Reading an antibody interface on a KTSC domain

A tyrosine sits on a loop of the KTSC domain-containing protein from Proteus, offering its ring to an antibody beside a largely helical surface. This protein is our target, and the binder is an antibody Fv made of a VH and a VL chain. Nobody measured binding here: every structure and outcome is a computed prediction.

The target sequence is: MDKIYIASSKIISVAYDYQTKMLEIDCKHGEQYRYKEVPFSIYQGLMASNSKKKFFHAMIEHKYPYN

The starting Fv is: VH: QVQLVQSGAEVKKPGSSVKVSCKASGYNFNDYPTSWVRQAPGQGLEYLGYIIPLADFTNYNEKFKGRVTITADKSTSTAYMELSSLRSEDTAVYYCARGEDLFKTKDKRYVWGQGTMVTVSS VL: DVVMTQSPLSLPVTLGQPASISCRSSQSVTTRNGDAFLNWFQQRPGQSPRRLIYKGSNRDSGVPDRFSGSGSGTDFTLKISRVEAEDVGVYYCMQYFYLPRTFGQGTKLEIK

Backbone model:
Amino acid sequence: MDKIYIASSKIISVAYDYQTKMLEIDCKHGEQYRYKEVPFSIYQGLMASNSKKKFFHAMIEHKYPYN
Amino acid sequence: QVQLVQSGAEVKKPGSSVKVSCKASGYNFNDYPTSWVRQAPGQGLEYLGYIIPLADFTNYNEKFKGRVTITADKSTSTAYMELSSLRSEDTAVYYCARGEDLFKTKDKRYVWGQGTMVTVSS
Amino acid sequence: DVVMTQSPLSLPVTLGQPASISCRSSQSVTTRNGDAFLNWFQQRPGQSPRRLIYKGSNRDSGVPDRFSGSGSGTDFTLKISRVEAEDVGVYYCMQYFYLPRTFGQGTKLEIK
């Protein structure tokens, strides 16, 4: 998975595995979340959003299983 | 049954605006993106953008940036597309569509509205 | 924007004969693991479009098995094994790997 680095107050980087549908979010406090079963359309929306923090909160944070 | 019903045909003058509605039924509107696509007479399909109502998130084709606004009313399960500063080349049938699922739903259907003819003439 | 180029643009076919429509993208719309982000739509005269094929090769529900999709990377094909009168219309490919989503120009299938 290739990481894409984000200019955000909370999120450092995003990585998405198109085959497994795993979304990896690295946060500024060293936290890493690996969301499972994330549809491509959600990843695409996150990366296209003007406020990735707002999109993440609304569509991802509590919507998918994670480790 | 999943259904998208659009507002009726419109005739507009150049420089004005049009707002087309798209009412969804038979599914949880907030959980799906609603896309807008247009087709000028005798021409192909052209993508305008989409909305995810739950996130109040929109993405627009840059070709239409500044002239197109896509909104949704979650309480009425209705999406809207507004196109401003109309020109004669904006004459087209405008479609809404529900596409790919967002939340691992079993409903994978791709559904189109019936289309709304917008005619721009002086 | 990813440009989708269809060939041919006009396709006259004899009833009962096969038809083949090509779609080429300006950038790959397939992941390394073979997942294609490519739909095929059919638009019969006077009707809204209908999806036939999703993810390059998966037939949508209710679509006859004479329709098939194949391809990867930048090159995709829609095939109709035996053309029927109801197949008259315009066929569009659409990629959704990149934003904005883009359509091919369309291929008009006619019975000759």
């Amino acid at each position: 998975m290739d990481k894409i680095y984000i200019a955000s107050s909370k999120i450092i980087s995003v990585a998405y595995d198109y085959q497994t549908k795993m979304l990896e979010i690295d946060c500024k406090h060293g936290e890493q979340y690996r969301y499972k079963e994330v549809p491509f359309s959600i990843y695409q929306g996150l990366m296209a959003s003007n406020s990735k923090k707002k999109f993440f909160h609304a569509m991802i944070e509590h919507k998918y299983p994670y480790n | 049954q999943v259904q998208l019903v659009q507002s009726g045909a419109e005739v507009k003058k150049p420089g004005s605006s049009v707002k087309v509605s798209c009412k969804a039924s038979g599914y949880n509107f907030n959980d799906y993106p609603t896309s807008w696509v247009r087709q000028a007479p005798g021409q192909g399909l052209e993508y305008l953008g989409y909305i995810i109502p739950l996130a109040d998130f929109t993405n627009y084709n840059e070709k239409f940036k500044g002239r197109v606004t896509i909104t949704a009313d979650k309480s009425t399960s209705t999406a809207y597309m507004e196109l401003s500063s109309l020109r004669s080349e904006d004459t087209a049938v405008y479609y809404c569509a529900r596409g790919e699922d967002l939340f691992k739903t079993k409903d994978k259907r791709y559904v189109w509205g019936q289309g709304t003819m917008v005619t721009v003439s002086s | 924007d990813v440009v989708m180029t269809q060939s041919p643009l006009s396709l006259p076919v004899t009833l009962g004969q096969p038809a083949s429509i090509s779609c080429r993208s300006s950038q790959s719309v397939t992941t390394r693991n073979g997942d294609a982000f490519l739909n095929w739509f059919q638009q019969r005269p006077g009707q809204s479009p209908r999806r036939l094929i999703y993810k390059g090769s998966n037939r949508d529900s209710g679509v006859p098995d004479r329709f098939s999709g194949s391809g990867s990377g930048t090159d995709f094909t829609l095939k109709i094994s035996r053309v029927e009168a109801e197949d008259v219309g315009v066929y569009y490919c659409m990629q959704y790997f990149y934003l904005p989503r883009t359509f091919g120009q369309g291929t008009k299938l006619e019975i000759k």

Numbering runs sequentially along each chain, and binder residues always carry VH or VL. At the start, VL Thr31, VL Phe37 and VL Phe97 gather around that tyrosine, target Tyr18. VH CDR2 covers target Phe55 and Met59, while VH CDR3 reaches target Ile42 and Tyr64. Each round makes one or more swaps in the best design so far and is judged against it.

What does VH Asp101→Lys/VL Asp35→Ile do to the interaction? It is predicted to tighten it, and both swaps carry forward. In VL CDR1, the aspartate only grazes target Tyr18 and Gln19, whereas isoleucine rests against both, plausibly because a nonpolar side chain suits the ring. In CDR3, VH Lys101 brushes target Pro39, as the aspartate does, and also Ser41, while VH Leu102 gains contact with target Met59. This round cannot divide the credit between the swaps.

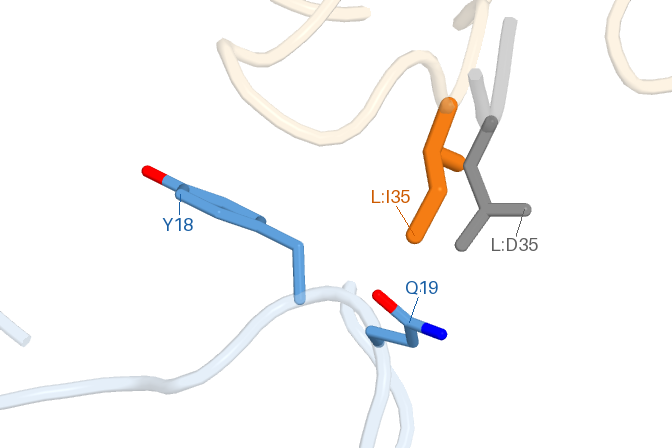
VL Asp35→Ile, with the old side chain in gray, the new one in orange, and target Tyr18 and Gln19 in blue. Here and below, any dashes link polar atoms that lie close in one sampled model; some don't hold up in repeat predictions, and the text doesn't count them.

Is the binder worse after VH Ile52→Thr? Yes, it is predicted to bind far worse. This CDR2 isoleucine lies against target Phe55 and Met59, and with threonine the model finds no reliable placement for the antibody. A smaller side chain bearing a hydroxyl probably covers this greasy patch poorly.

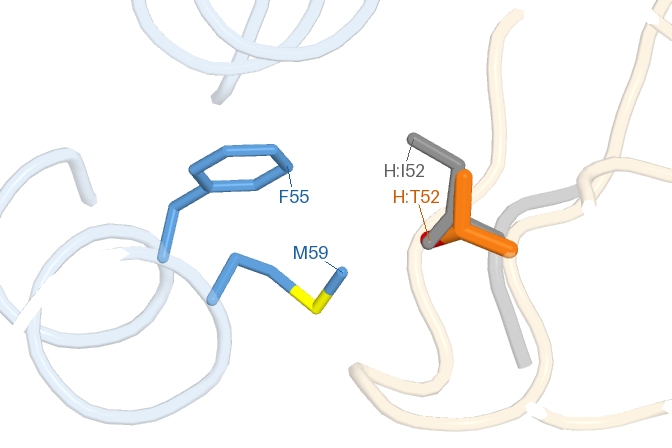
VH Ile52→Thr laid onto the earlier pose, with target Phe55 and Met59.

Does VH Asp56→Tyr/VH Phe57→Thr strengthen, weaken or preserve binding? It weakens it greatly, by this prediction. Beforehand, VH Asp56 forms a salt bridge with target Lys54, and its CDR2 neighbor VH Phe57 spreads over target Gly45, Ala48, Ser49 and Phe55. The variant has no trustworthy bound structure. Losing the charge pair, the broad ring or both could be responsible.

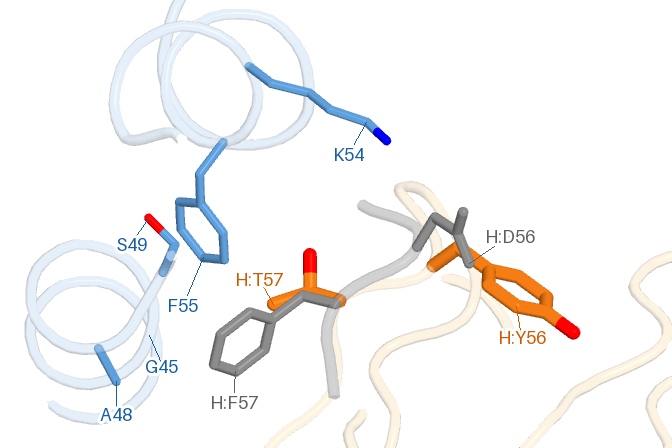
VH Asp56→Tyr/VH Phe57→Thr laid onto the earlier pose, with target Gly45, Ala48, Ser49, Lys54 and Phe55.

In which direction does VL Ile35→Ser shift affinity? Downward; predicted affinity drops sharply, and the docking becomes uncertain. Serine is short and polar, so it probably cannot replace the surface that isoleucine presents to target Tyr18 and Gln19. This lone swap shows that the isoleucine matters in its own right.

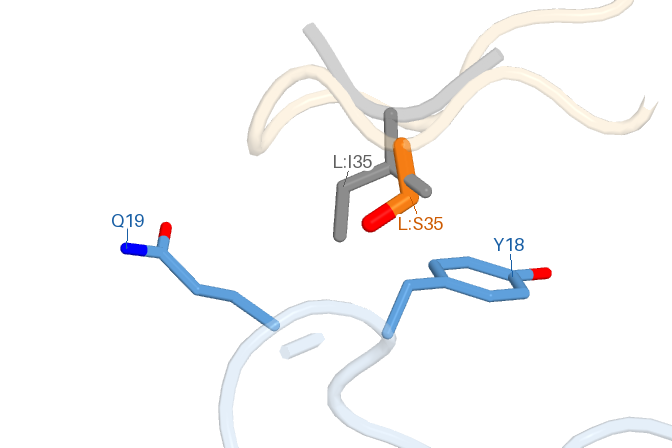
VL Ile35→Ser laid onto the earlier pose, with target Tyr18 and Gln19.

Does VH Tyr50→Gln/VL Tyr98→Thr improve affinity? No, modelled affinity falls steeply, with no convincing complex. VH Tyr50 in CDR2 only skims target Gln44 and Gly45, and VL Tyr98 in CDR3 skims the same glutamine. Such light contacts do not explain the loss, though the rings might support the antibody's own loops.

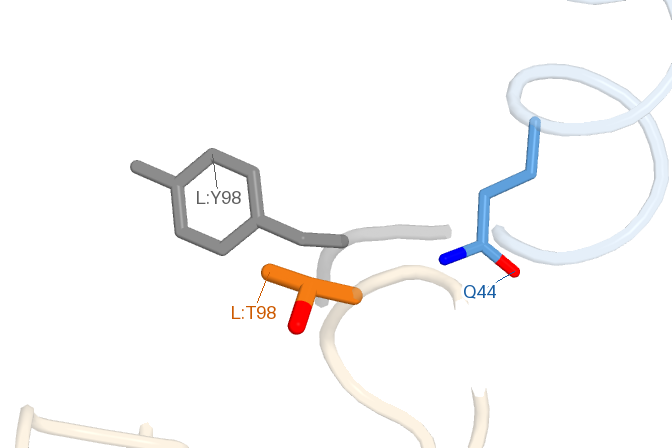
VL Tyr98→Thr beside target Gln44.

What does VL Phe37→Thr do to the interaction? It loosens it severely in the prediction. The CDR1 phenylalanine nestles against target Tyr18 and Phe40, and the threonine variant cannot be placed with confidence. Threonine likely lacks the reach and flat surface to fill this aromatic cluster.

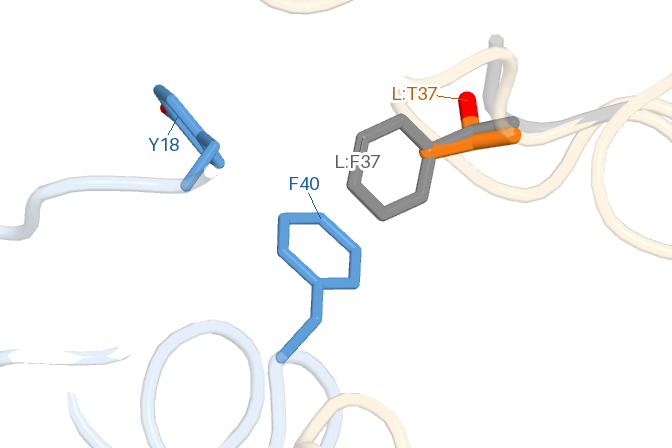
VL Phe37→Thr laid onto the earlier pose, with target Tyr18 and Phe40.

Is the binder worse after VL Phe97→Leu? No, it is expected to bind about the same, and the phenylalanine stays. At this CDR3 position, leucine gives up contact with target Tyr18 but keeps the packing against Phe40 and the backbone hydrogen bond to Gln44. A sizable nonpolar side chain seems sufficient, even without a ring.

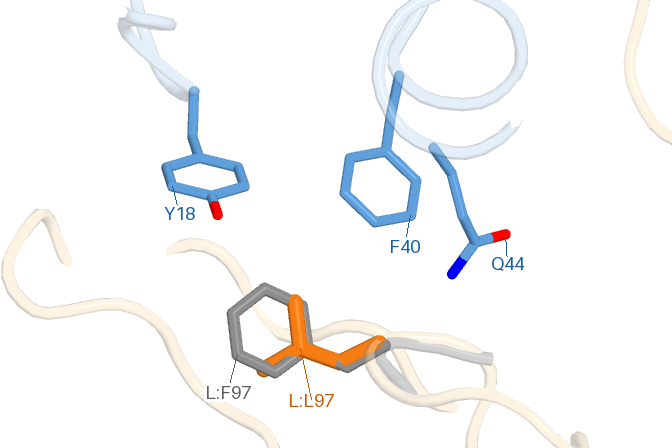
VL Phe97→Leu with target Tyr18, Phe40 and Gln44.

Does VH Leu54→Val/VL Leu99→Tyr strengthen, weaken or preserve binding? It weakens it heavily, by the computed estimate, leaving no dependable pose. VH Leu54 in CDR2 leans on target Met59, and VL Leu99 in CDR3 on target Gln44. Valine may fall short or tyrosine may crowd the helix, but the two effects cannot be separated.

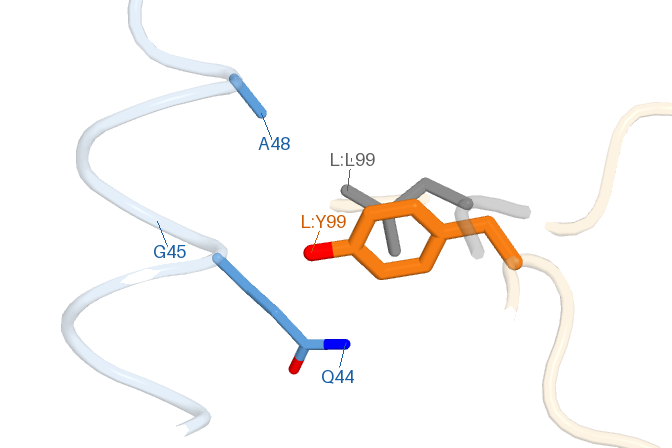
VL Leu99→Tyr with target Gln44, Gly45 and Ala48.

Which way does VH Lys104→His/VL Asn33→Asp move affinity? Neither way; predicted affinity is about unchanged, and the pair is not kept. In VH CDR3, a salt bridge to target Glu37 dwindles to a faint touch. In VL CDR1, an asparagine that grazes target Gln19 becomes an aspartate near the like-charged target Asp17, and VL Ile35 loses its packing on Gln19. These changes look unfavorable, so the contacts do not explain the even result.

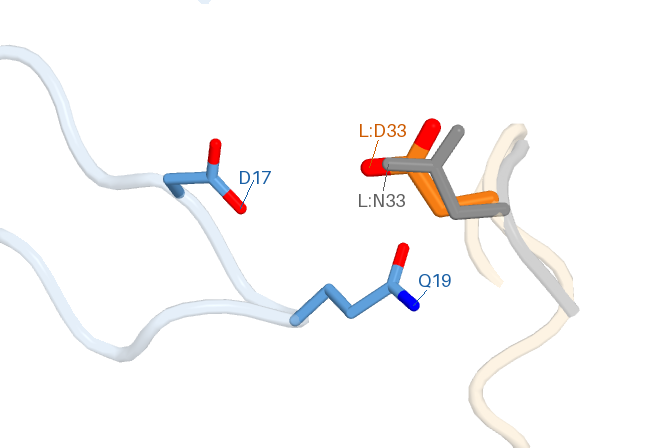
VL Asn33→Asp with target Asp17 and Gln19.

Does VL Asn33→Asp/VL Ala36→Ser improve affinity? Yes, predicted affinity improves, and both swaps join the best design so far. VL Asp33 again sits near target Asp17, but now forms a hydrogen bond to the backbone of Gln19, which the asparagine only brushes. VL position 36 has no lasting target contact either way. Serine might help shape the loop for that bond, although neither swap is tested alone.

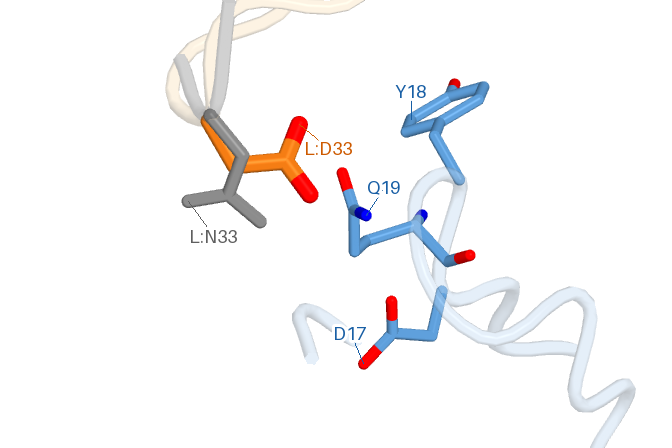
VL Asn33→Asp with target Asp17, Tyr18 and Gln19.

What does VL Phe97→Val do to the interaction? It is predicted to loosen it greatly. Valine keeps target Phe40 and the backbone bond to Gln44 but loses Tyr18, with which VL Asp33 gains packing and a hydrogen bond. Leucine loses the same contact at no evident cost, so the contacts alone do not explain this. Valine's shorter, beta-branched shape may fill the space less well.

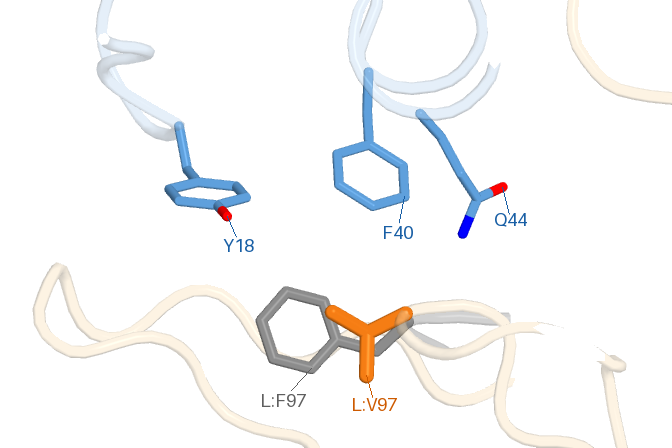
VL Phe97→Val with target Tyr18, Phe40 and Gln44.

Is the binder worse after VL Thr31→Met? Yes, its modelled binding is far worse. Both side chains meet target Tyr18 from CDR1, but with methionine present, VL Ile35 loses that ring, while VL Asp33 leaves target Asp17 and settles against Gln19. The longer side chain may keep its own contact by displacing a valuable neighbor.

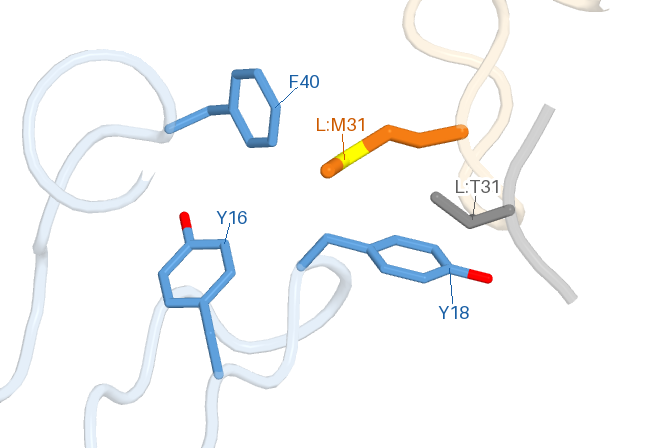
VL Thr31→Met with target Tyr16, Tyr18 and Phe40.

Does VL Ile35→Arg/VL Leu99→Ser strengthen, weaken or preserve binding? It weakens it drastically, by this prediction, and no clear binding position emerges. A long, charged side chain replaces the isoleucine on target Tyr18 and Gln19, and a small polar one replaces the leucine on target Gln44. Either could spoil the packing.

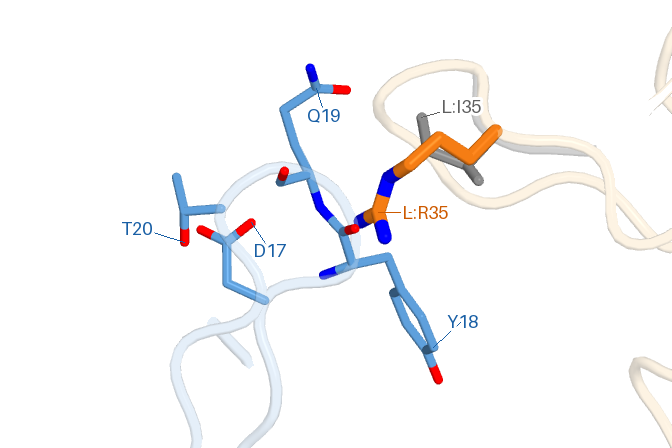
VL Ile35→Arg laid onto the earlier pose, with target Asp17, Tyr18, Gln19 and Thr20.

Which way does VL Ile35→Ser shift affinity now that VL Asp33 and VL Ser36 are present? Downward; computed affinity again drops a long way, and the pose is unresolved. The altered loop apparently still depends on isoleucine covering target Tyr18 and Gln19.

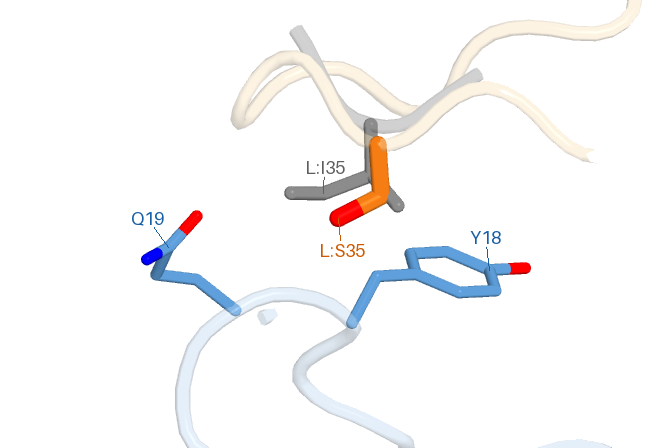
VL Ile35→Ser overlaid on the earlier pose, beside target Tyr18 and Gln19.

Does VH Arg109→Pro/VL Ile35→Asp improve affinity? No, expected affinity plunges, with no credible docking. Aspartate removes the nonpolar cover from target Tyr18 and Gln19 and adds negative charge to a loop already carrying VL Asp33. VH Arg109 makes no consistent target contact, but proline could distort its CDR3 backbone, so the blame may be shared.

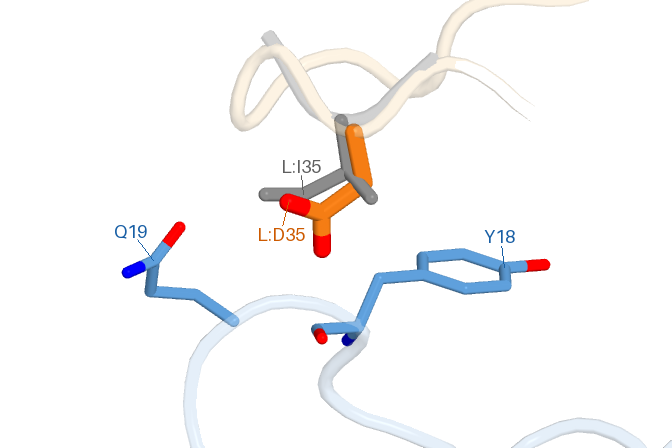
VL Ile35→Asp laid onto the earlier pose, with target Tyr18 and Gln19.

What does VH Pro33→Ile do to the interaction? It tightens it in the prediction, and the swap is kept. Neither residue at this CDR1 position stays in touch with the target, so contacts offer no explanation. Replacing proline may relax the backbone or support neighboring loops.

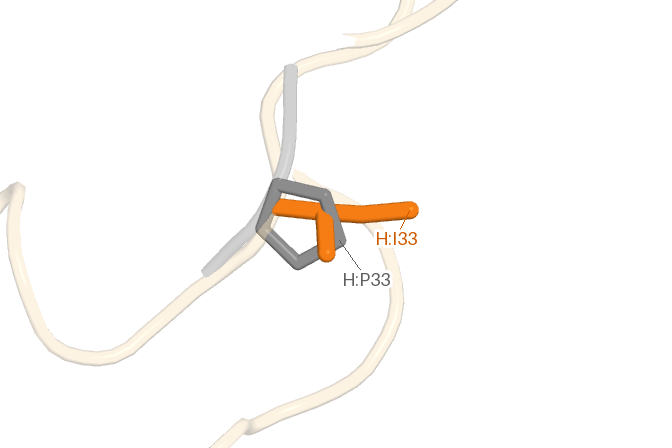
VH Pro33→Ile, with no target residue close enough to be drawn.

Is the binder worse after VL Phe97→Tyr/VL Tyr98→Gln? Yes, it is predicted to bind far worse, and in a different pose. These CDR3 positions leave target Tyr18, Phe40 and Gln44. Both now hydrogen bond to target Lys36, and VL Tyr97 also lies against target Pro65 and Tyr66, bonding to the latter's backbone. The new bonds apparently do not repay the loss of the original arrangement.

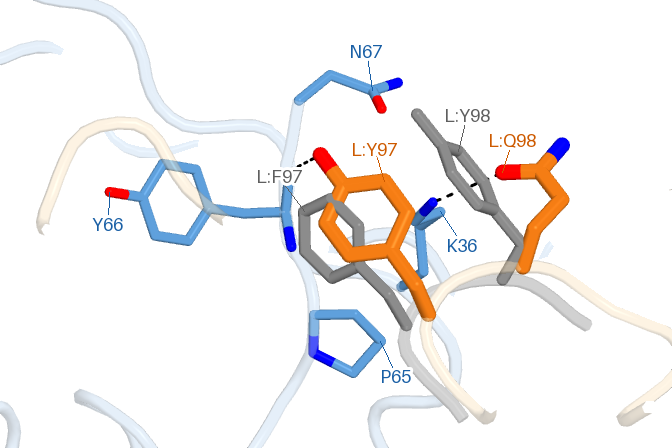
VL Phe97→Tyr/VL Tyr98→Gln, with the old binder laid onto the new pose beside target Lys36, Pro65, Tyr66 and Asn67.

Does VH Glu100→Pro/VL Ile35→Asn strengthen, weaken or preserve binding? It weakens it greatly, by the model's estimate, and the placement is uncertain. VH Glu100 hardly reaches target Ser41, though proline could bend CDR3. Polar asparagine probably suits target Tyr18 and Gln19 less well than isoleucine does, in line with the serine rounds, but its share is not isolated.

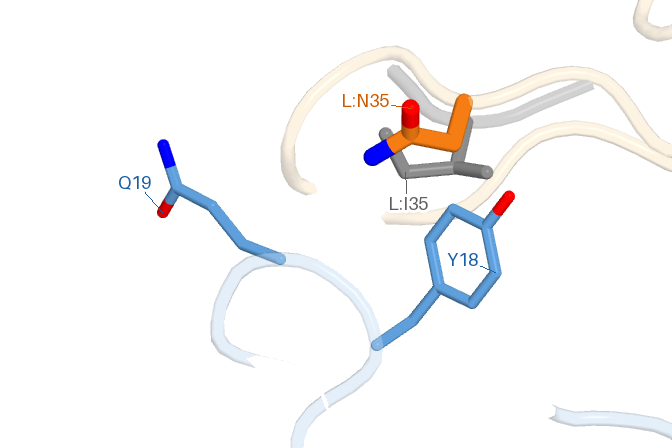
VL Ile35→Asn with target Tyr18 and Gln19.

The best design overall carries VH Pro33→Ile/VH Asp101→Lys/VL Asn33→Asp/VL Asp35→Ile/VL Ala36→Ser. It is predicted to bind far better than the start, with a confidently modelled interface.

Its sequence is: VH: QVQLVQSGAEVKKPGSSVKVSCKASGYNFNDYITSWVRQAPGQGLEYLGYIIPLADFTNYNEKFKGRVTITADKSTSTAYMELSSLRSEDTAVYYCARGEKLFKTKDKRYVWGQGTMVTVSS VL: DVVMTQSPLSLPVTLGQPASISCRSSQSVTTRDGISFLNWFQQRPGQSPRRLIYKGSNRDSGVPDRFSGSGSGTDFTLKISRVEAEDVGVYYCMQYFYLPRTFGQGTKLEIK

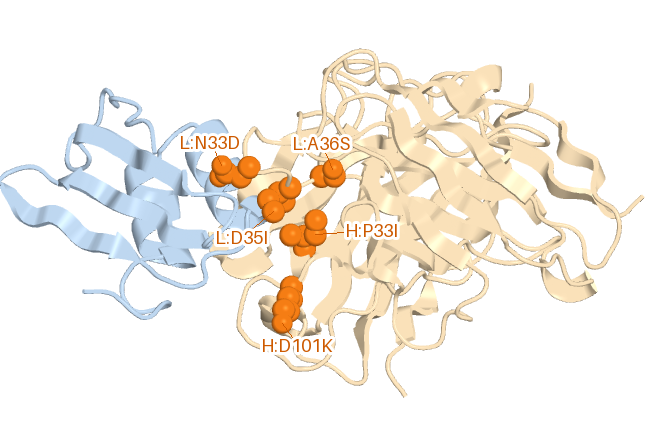
The whole final complex, with the target in pale blue, the binder in pale orange and the side chains that differ from the start as orange spheres.

What, then, does this target want? The predictions favor well-fitted nonpolar cover on two patches. Around target Tyr18 and Phe40, they favor isoleucine at VL 35, a ring at VL 37, compact threonine at VL 31, and phenylalanine or leucine at VL 97. Around target Phe55 and Met59, they favor VH Ile52, accompanied by VH Leu54, VH Ala55 and the rings of VH Phe57 and VH Phe103. The best design also holds target Gln44 with VL Leu99 and backbone hydrogen bonds from VL Tyr96 and VL Phe97, while VH Leu102 engages target Ile42 and Tyr64. Away from direct contact, isoleucine is preferred to proline at VH 33.

The predictions argue against small polar side chains on either patch, valine at VL 97 and methionine at VL 31. Every replacement tried for VL Ile35 is polar or charged and fares far worse, alone or paired. Like charges at the rim seem more tolerable, since the best design leaves VL Asp33 near target Asp17 and VL Lys55 near target Lys21.